Mutating a nanobody against a TfoX N-terminal domain-containing protein

The target was a TfoX N-terminal domain-containing protein from Actinomycetes: MTARVAPDPAQAELLDRLRSALEDRHPREVRMFGGISFMIDGRMIAAARRHGELLLRIDPANSERLLGEPFAQPARMGPSRTMERSWIAVNPEGLTGQRLIEWLAQALSFHAAQASLREQHSPVEQ

The starting nanobody, numbered sequentially like the target, was: QVQLQESGGGLVQPGGSLRLSCSASGSTLRDADLGWYRQALGKQRELVANIDVDGGPEYIDSVKGRFTISRDNAKNMVYLQMNSLKPEDTAVYFCNAKIAPNGDLNDIRAYWGQGTQVTVSS

Computed backbone of the complex, before any changes:
């Protein structure tokens, strides 16, 4: 089968919104697994997937609560595989207005907390 | 253990065609990003084509319009159709699979085949 590269308007729109929202963080963009992932300090924060689906990594302690939000669901890798608890996908309907920024705040808060935990567990001098 | 096996290489005249195949054992390719790389004598390995989990292809400029990457998830295969071959396409071609085995996009594993020789000469 010959596949072609064609723009997905919803994905392109989400990609532009992510670029604007994360501009001051200078993320590195990486194409992987059907999406464009935004990397900060070598770790993925969020991705723009096909059809405008937002993928993001959140604190798994908040997973049950966040999955109760409209248009949020456990993230999938391919058609039949569910990703681990820290990964949530949000449909474009759940990203209107300030909702995108609110979701990104969840991912950035987890990212910052993980960076802080790594610093606290570094070897210390007596 | 994930293992990749290429086939379909050989000697061909300029303007000819070859179809490379890559099969996998030890894991499904359904959830993998797949690609073909090549390494010419005395050069570093370079990307030729990628195809993502949803079938979206990507090519380097020098092969666009001549090469077509495709995947058959039911057969656990990835292919590279190479048309209008040129002497500069001469290289060892490697199959590549990138897999996130635990669904963690911060833990991606790369697997490589042994390579198959493609030689384009008159």
């Amino acid at each position: 089968m010959t596949a072609r590269v064609a723009p997905d308007p919803a994905q392109a729109e989400l990609l532009d919104r992510l670029r604007s929202a994360l501009e001051d963080r200078h993320p590195r963009e990486v194409r992987m697994f059907g999406g464009i992932s935004f990397m900060i300090d070598g770790r993925m924060i969020a991705a723009a997937r096909r059809h405008g689906e937002l993928l993001l990594r959140i604190d798994p302690a908040n997973s049950e609560r966040l999955l109760g939000e409209p248009f949020a669901q456990p993230a999938r890798m391919g058609p039949s595989r569910t990703m681990e608890r820290s990964w949530i996908a949000v449909n474009p309907e759940g990203l209107t207005g300030q909702r995108l920024i609110e979701w990104l705040a969840q991912a950035l808060s987890f990212h910052a907390a993980q960076a802080s935990l790594r610093e606290q567990h570094s070897p210390v001098e007596q | 253990q994930v293992q990749l096996q290429e086939s379909g290489g050989g000697l061909v005249q300029p303007g000819g065609s070859l179809r490379l195949s890559c099969s996998a054992s030890g894991s499904t390719l359904r959830d993998a990003d797949l690609g073909w790389y090549r390494q010419a004598l005395g050069k570093q390995r370079e990307l030729v084509a990628n195809i993502d989990v949803d079938g979206g292809p990507e090519y380097i400029d020098s092969v666009k319009g001549r090469f077509t990457i495709s995947r058959d998830n039911a057969k656990n295969m990835v292919y590279l159709q190479m048309n209008s071959l040129k002497p500069e396409d001469t290289a060892v071609y490697f199959c590549n699979a990138k897999i996130a085995p635990n669904g963690d996009l911060n833990d991606i594993r790369a697997y490589w085949g042994q390579g198959t020789q493609v030689t384009v000469s008159s």

All structures and outcomes described here were computed, not measured by experiment.

1. Consider L105->Y, in the binder's CDR3. The leucine lay against target residues F33, M44, M77, M83 and W87. Relative to the starting design, predicted affinity was raised. Tyrosine kept those partners and reached target L55, while binder G103 and D104 gained hydrogen bonds to target E84 and W87, respectively. The larger ring probably filled this hydrophobic pocket more completely. This mutant became the working design.

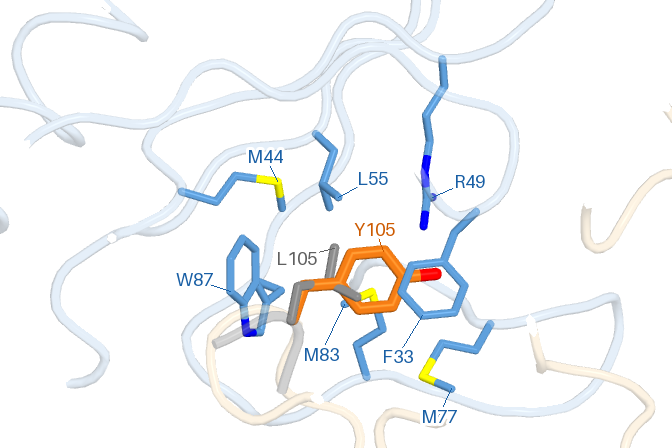
L105->Y, with the old side chain in gray, the new one in orange, and target F33, M44, R49, L55, M77, M83 and W87 in blue. Each close-up shows one of several predicted models, with close polar atoms joined by dashes; the text counts only contacts that most of the models share.

2. R30->S/Y105->L/I108->V changed a CDR1 arginine resting on target P79, the pocket tyrosine, and a CDR3 isoleucine touching target M32 and F33. The predicted outcome was a loss of binding. S30 only grazed the target, V108 lost M32, and L105 lost L55, with the neighboring hydrogen bonds also disappearing. Undoing the first mutation plausibly contributed, though the other two may have shared the cost.

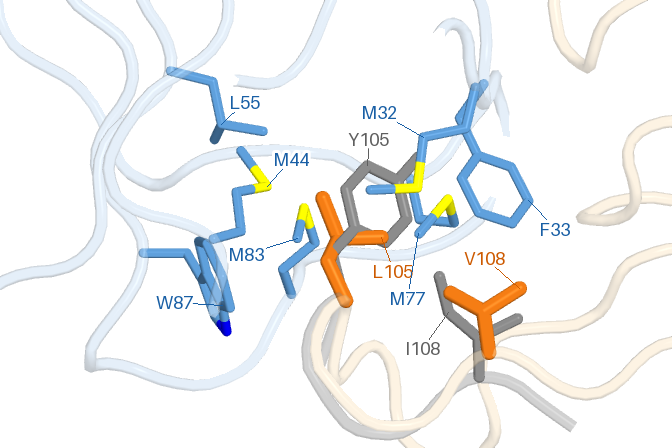
Y105->L and I108->V with target M32, F33, M44, L55, M77, M83 and W87.

3. G103->D replaced a CDR3 glycine whose backbone hydrogen-bonded to that of target E84. The mutant's modelled grip was far looser than before. Yet aspartate kept that bond, formed a salt bridge with target R81, and lay against T82, M83 and E84. These contacts did not explain the loss, although the loop, as it then sat, may have accommodated a side chain poorly.

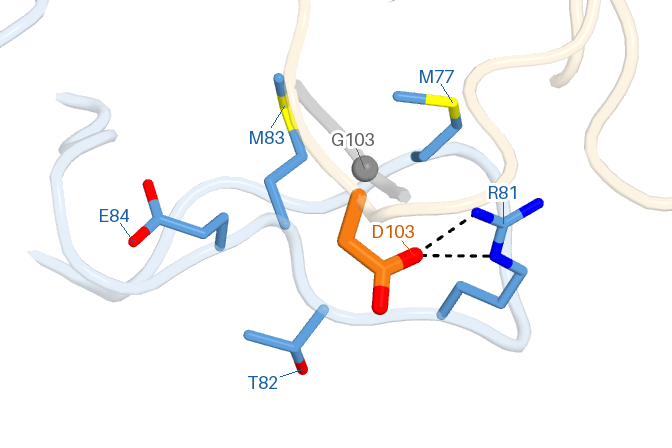
G103->D with target M77, R81, T82, M83 and E84.

4. E58->L/K98->H/Y105->R altered a CDR2 glutamate paired with target R4, a CDR3 lysine that brushed target F33, and the pocket tyrosine. Our calculations indicated that the combination strongly disfavored complex formation. No reliable binding pose emerged, so new contacts could not be assigned. Placing a charge among hydrophobic side chains and removing a salt bridge were both plausible causes.

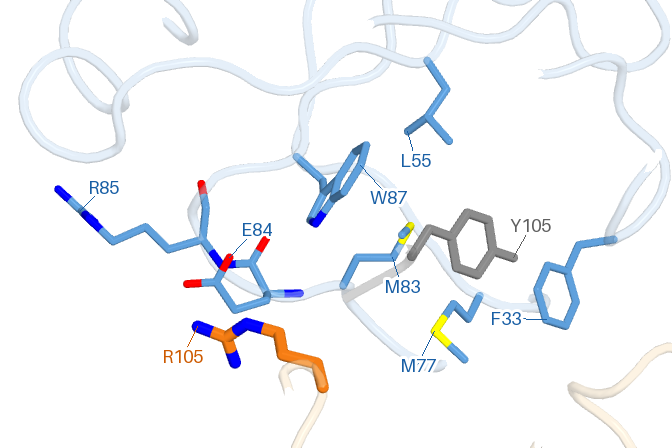
Y105->R, laid onto the earlier design's pose, with target F33, L55, M77, M83 and W87.

5. N106->D changed a CDR3 asparagine that touched target R43, M44 and W87 and hydrogen-bonded to the M44 backbone. Set against the working design, this mutant was predicted to be a weaker binder. Aspartate retained the hydrogen bond and formed salt bridges with target R43 and R57, but binder G103 and D104 lost their respective bonds to target E84 and W87 and found other partners. This rearrangement may have cost more than the new charge pairs returned.

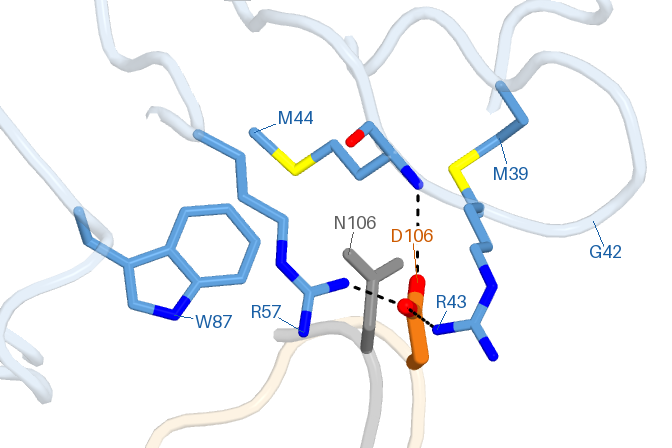
N106->D with target M39, G42, R43, M44, R57 and W87.

6. D52->S/D54->E/G103->A replaced two CDR2 aspartates, both paired with target R50, and the glycine bonded to target E84. Relative to the working design, these mutations made the nanobody a poorer predicted binder. S52 met target F33, E54 bonded to the backbone of target G78, and A103 touched target R81 and M83. The new contacts apparently did not make up for losing the R50 salt bridges and the E84 bond.

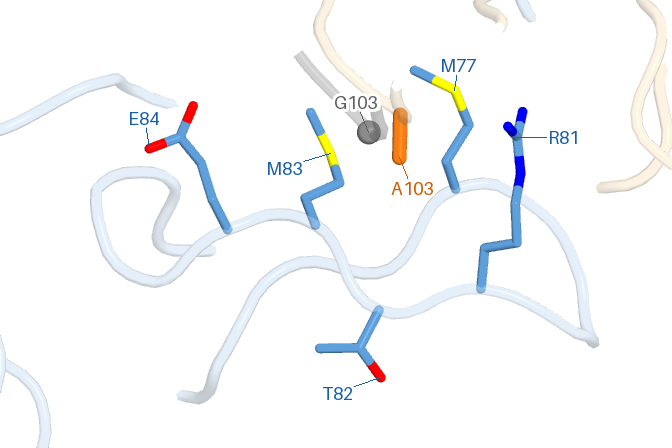
G103->A with target M77, R81, T82, M83 and E84.

7. Consider N106->F, at the asparagine that sat by target R43 and W87 and bonded to the M44 backbone. Predicted affinity was sharply lowered, and the mutant could not be placed on the target with confidence. A phenyl ring cannot make that hydrogen bond and may have been too bulky for the site.

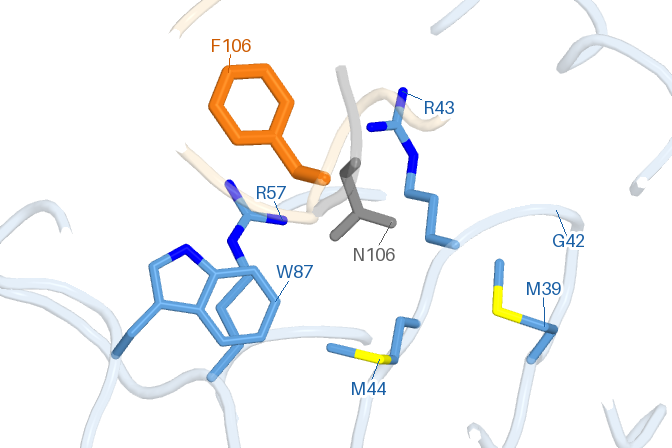
N106->F with target M39, G42, R43, M44, R57 and W87.

8. G103->L put a branched hydrophobic residue in place of the glycine bonded to target E84. The computed outcome was a large loss of binding. Leucine lay against target M77, R81 and M83, but the E84 bond vanished, and binder D104 and N106 both lost contact with target W87. As with aspartate and alanine, a side chain here seemed hard to accommodate in this working design.

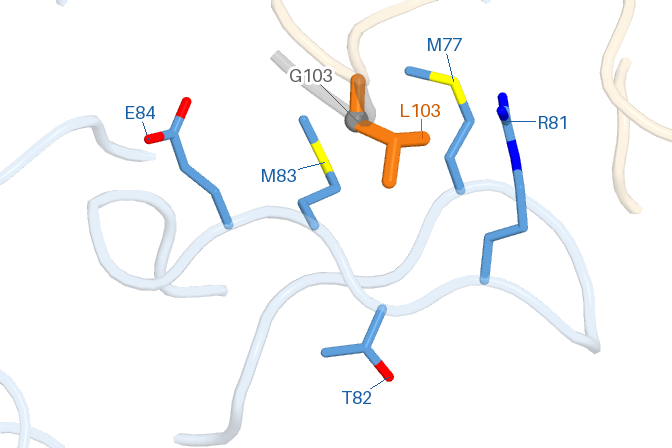
G103->L with target M77, R81, T82, M83 and E84.

9. D31->S/D104->R/N106->Q changed a CDR1 aspartate touching target M77, a CDR3 aspartate bonded to target W87 but near the like charge of E84, and the asparagine bonded to target M44. The predicted grip was much looser than before. The pose shifted, S31 and R104 scarcely reached the target, and Q106 rested on target R57 without the M44 bond. Any relief of charge repulsion was probably outweighed by the lost hydrogen bonds and packing.

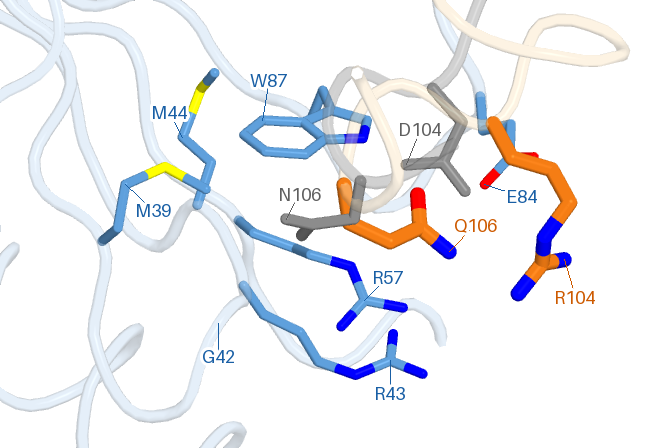
N106->Q and D104->R with target R43, M44, R57, E84 and W87.

10. R30->S/P57->I/Y105->P altered the arginine on target P79, a CDR2 proline skimming target R4 and V5, and the pocket tyrosine. Our calculations indicated that these mutations disfavored complex formation. I57 reached target A3, but S30 made only glancing contact, and P105 sat in the pocket without reaching target L55. Poorer filling of the pocket was again a likely contributor.

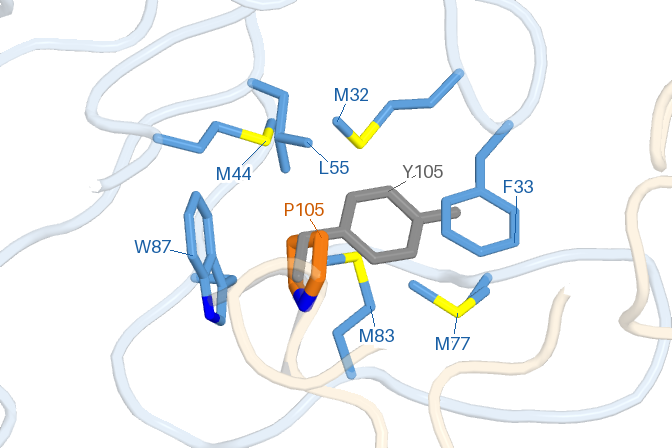
Y105->P with target M32, F33, M44, L55, M77, M83 and W87.

11. V53->P/G103->D/N106->D changed a CDR2 valine resting on target F33, along with the glycine and asparagine bonded to the backbones of target E84 and M44. Set against the working design, this mutant was a stronger predicted binder. In a shifted pose, P53 touched target F33 and M77, while D103 and D106 paired with target R81 and R57, respectively, and still bonded to the target backbone. Binder D54 left target R50 for G78. Each new aspartate had been unfavorable alone, so their value appeared to depend on context, perhaps on the altered pose. Proline was never tried alone and could not be given sole credit. All three mutations entered the working design.

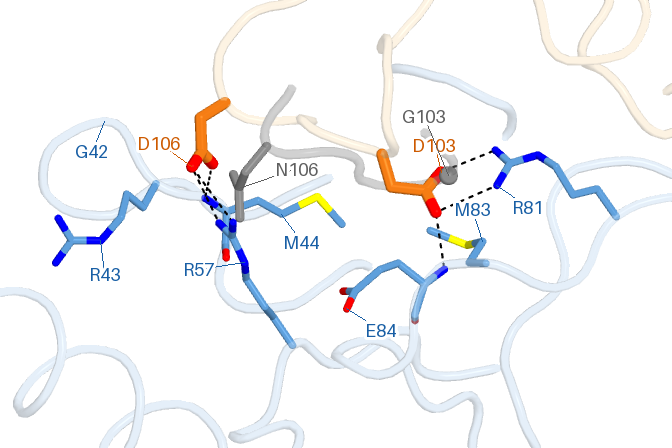
N106->D and G103->D with target R43, M44, R57, R81, M83 and E84.

12. D103->G/Y105->P replaced the aspartate engaging target R81, M83 and E84 and the tyrosine in the hydrophobic pocket. Relative to the working design, the pair made the nanobody a far poorer binder in the calculations. Glycine lost the salt bridge and the E84 hydrogen bond, and proline lost target F33. Weakening a polar anchor and the pocket packing together probably accounted for the size of the drop.

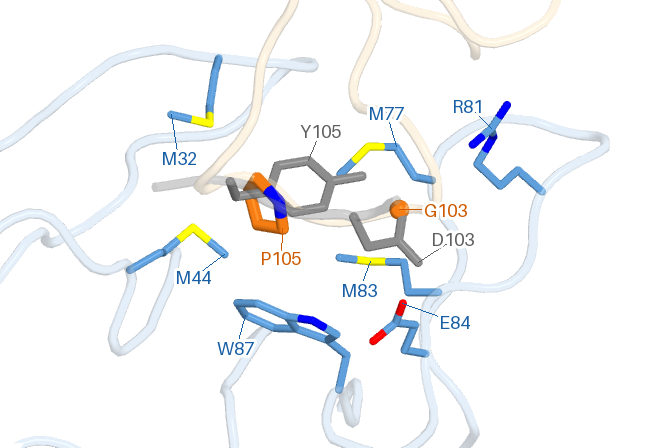
Y105->P and D103->G with target M44, M77, R81, M83, E84 and W87.

13. Consider P53->Q, at the proline lying against target F33 and M77. Modelled affinity was greatly lowered. Glutamine touched target F33 and G78 and hydrogen-bonded to the F33 backbone, but lost M77, while binder D54 lost target G78. The compact, rigid proline may have held CDR2 in a shape that mattered more than an added hydrogen bond.

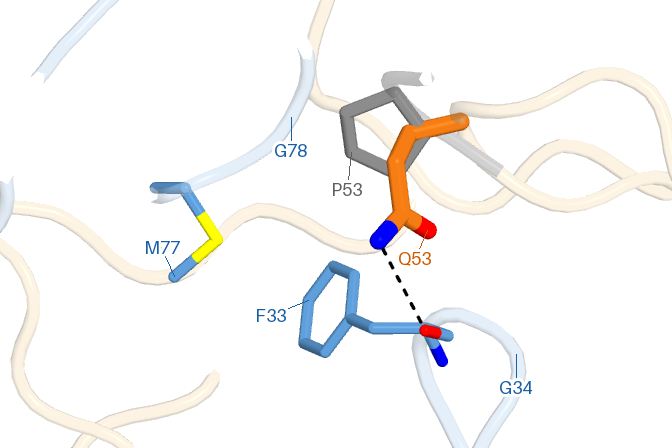
P53->Q with target F33, G34, M77 and G78.

14. D31->Y/Y59->L/D106->E changed an aspartate that now touched target M77 and paired with R81, a CDR2 tyrosine at the fringe of target R4 and V5, and the aspartate engaging target R43, M44 and R57. The predicted outcome was a large loss of binding. Y31 traded its salt bridge for a hydrogen bond to target S80, and L59 stayed peripheral. E106 kept the aspartate's partners, but binder D103 lost its hold on target E84. The missing charge at 31 or the extra length at 106 could have been responsible.

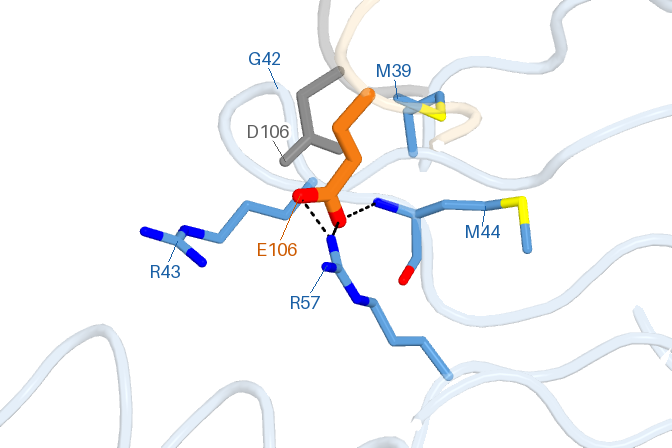
D106->E with target M39, G42, R43, M44 and R57.

15. D54->W/I108->V replaced a CDR2 aspartate, by now resting only on target G78, and the isoleucine on target M32 and F33. The mutant's predicted grip was tighter than before. Tryptophan spread across target R49, R76, M77, G78 and P79 and hydrogen-bonded to the G78 backbone, while valine kept the isoleucine's partners. Binder D104 paired with target R57, and binder Y105 gained contact with target L55 and a hydrogen bond to R49. The broad indole ring was the likelier source of the gain, though neither mutation was tested alone. Both were carried into the working design.

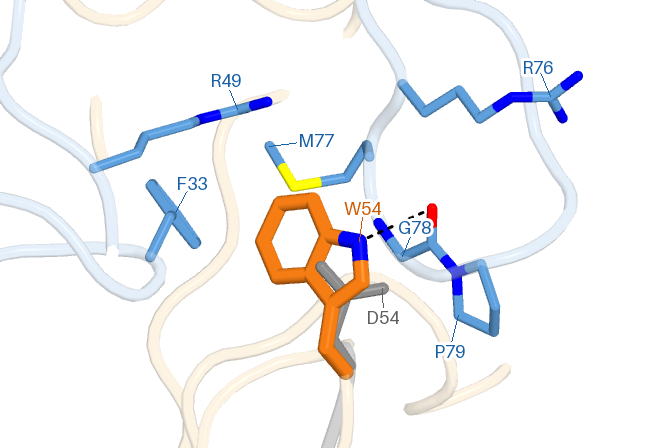
D54->W with target F33, R49, R76, M77, G78 and P79.

16. L29->I changed a CDR1 leucine that had no consistent contact with the target. Our calculations indicated that it was about neutral toward complex formation. Isoleucine also stayed off the interface, which probably explained the result, although binder L47 and E58 lost contacts with target R4 and R50, respectively. The working design kept its leucine.

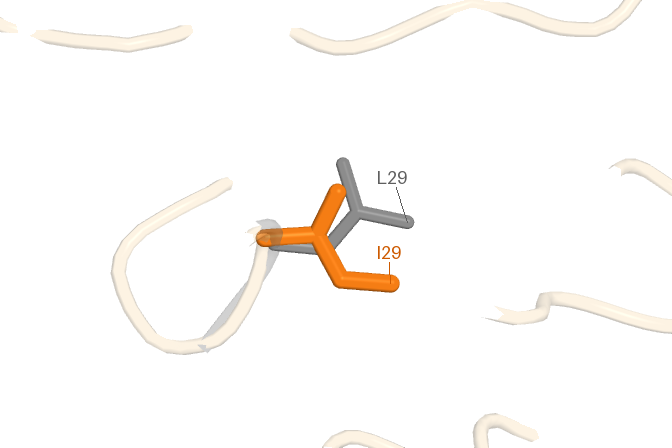
L29->I, with no target residue close enough to be drawn.

17. D103->N/D104->N/Y105->S changed the aspartates paired with target R81 and R57 and the tyrosine that filled the pocket and bonded to target R49. Set against the working design, this mutant was predicted to be a much weaker binder. The pose moved, leaving N103 against target E84, N104 without a stable partner, and S105 with only a backbone hydrogen bond to target R57. CDR3 had probably lost too much charge pairing and hydrophobic bulk to stay seated.

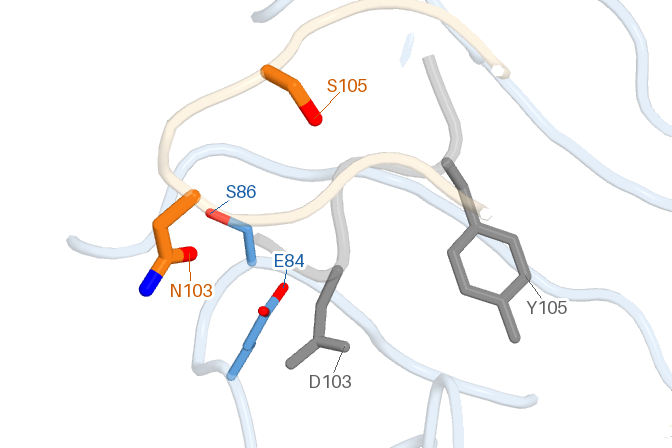
Y105->S and D103->N with target E84 and S86, the old binder laid onto the new pose.

The best design overall was mutant 15, which carried V53->P/D54->W/G103->D/L105->Y/N106->D/I108->V and was predicted to bind far better than the starting nanobody. Its sequence was: QVQLQESGGGLVQPGGSLRLSCSASGSTLRDADLGWYRQALGKQRELVANIDPWGGPEYIDSVKGRFTISRDNAKNMVYLQMNSLKPEDTAVYFCNAKIAPNDDYDDVRAYWGQGTQVTVSS

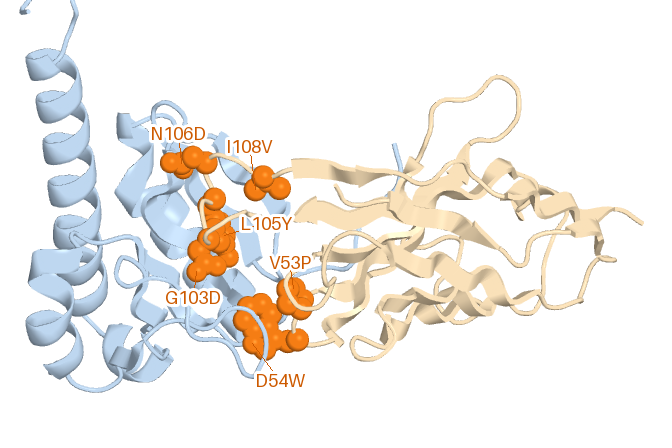
The final complex, with the target in pale blue, the binder in pale orange, and the side chains that differ from the start as orange spheres.

The predictions favored a large aromatic residue at binder position 105, where tyrosine filled the target pocket of M32, F33, M44, L55, M77, M83 and W87. In CDR2, they favored a compact proline at 53, against target F33 and M77, and a design with tryptophan at 54 covering target R76 through P79. A modest hydrophobic side chain at 108 sufficed to reach target M32 and F33.

Around this core, the favored binder met the target's arginines with acidic residues: D31 and D103 with R81, D52 with R50, E58 with R4, R31 and R50, D104 with R57, and D106 with R43 and R57. Charge pairing alone was not enough, since the aspartates at 103 and 106 were favored only when introduced together and with P53. The predictions argued against designs with a small or charged residue at 105, leucine at 103, glutamine at 53, or longer or bulkier side chains at 106, and against combinations that stripped away the acidic contacts.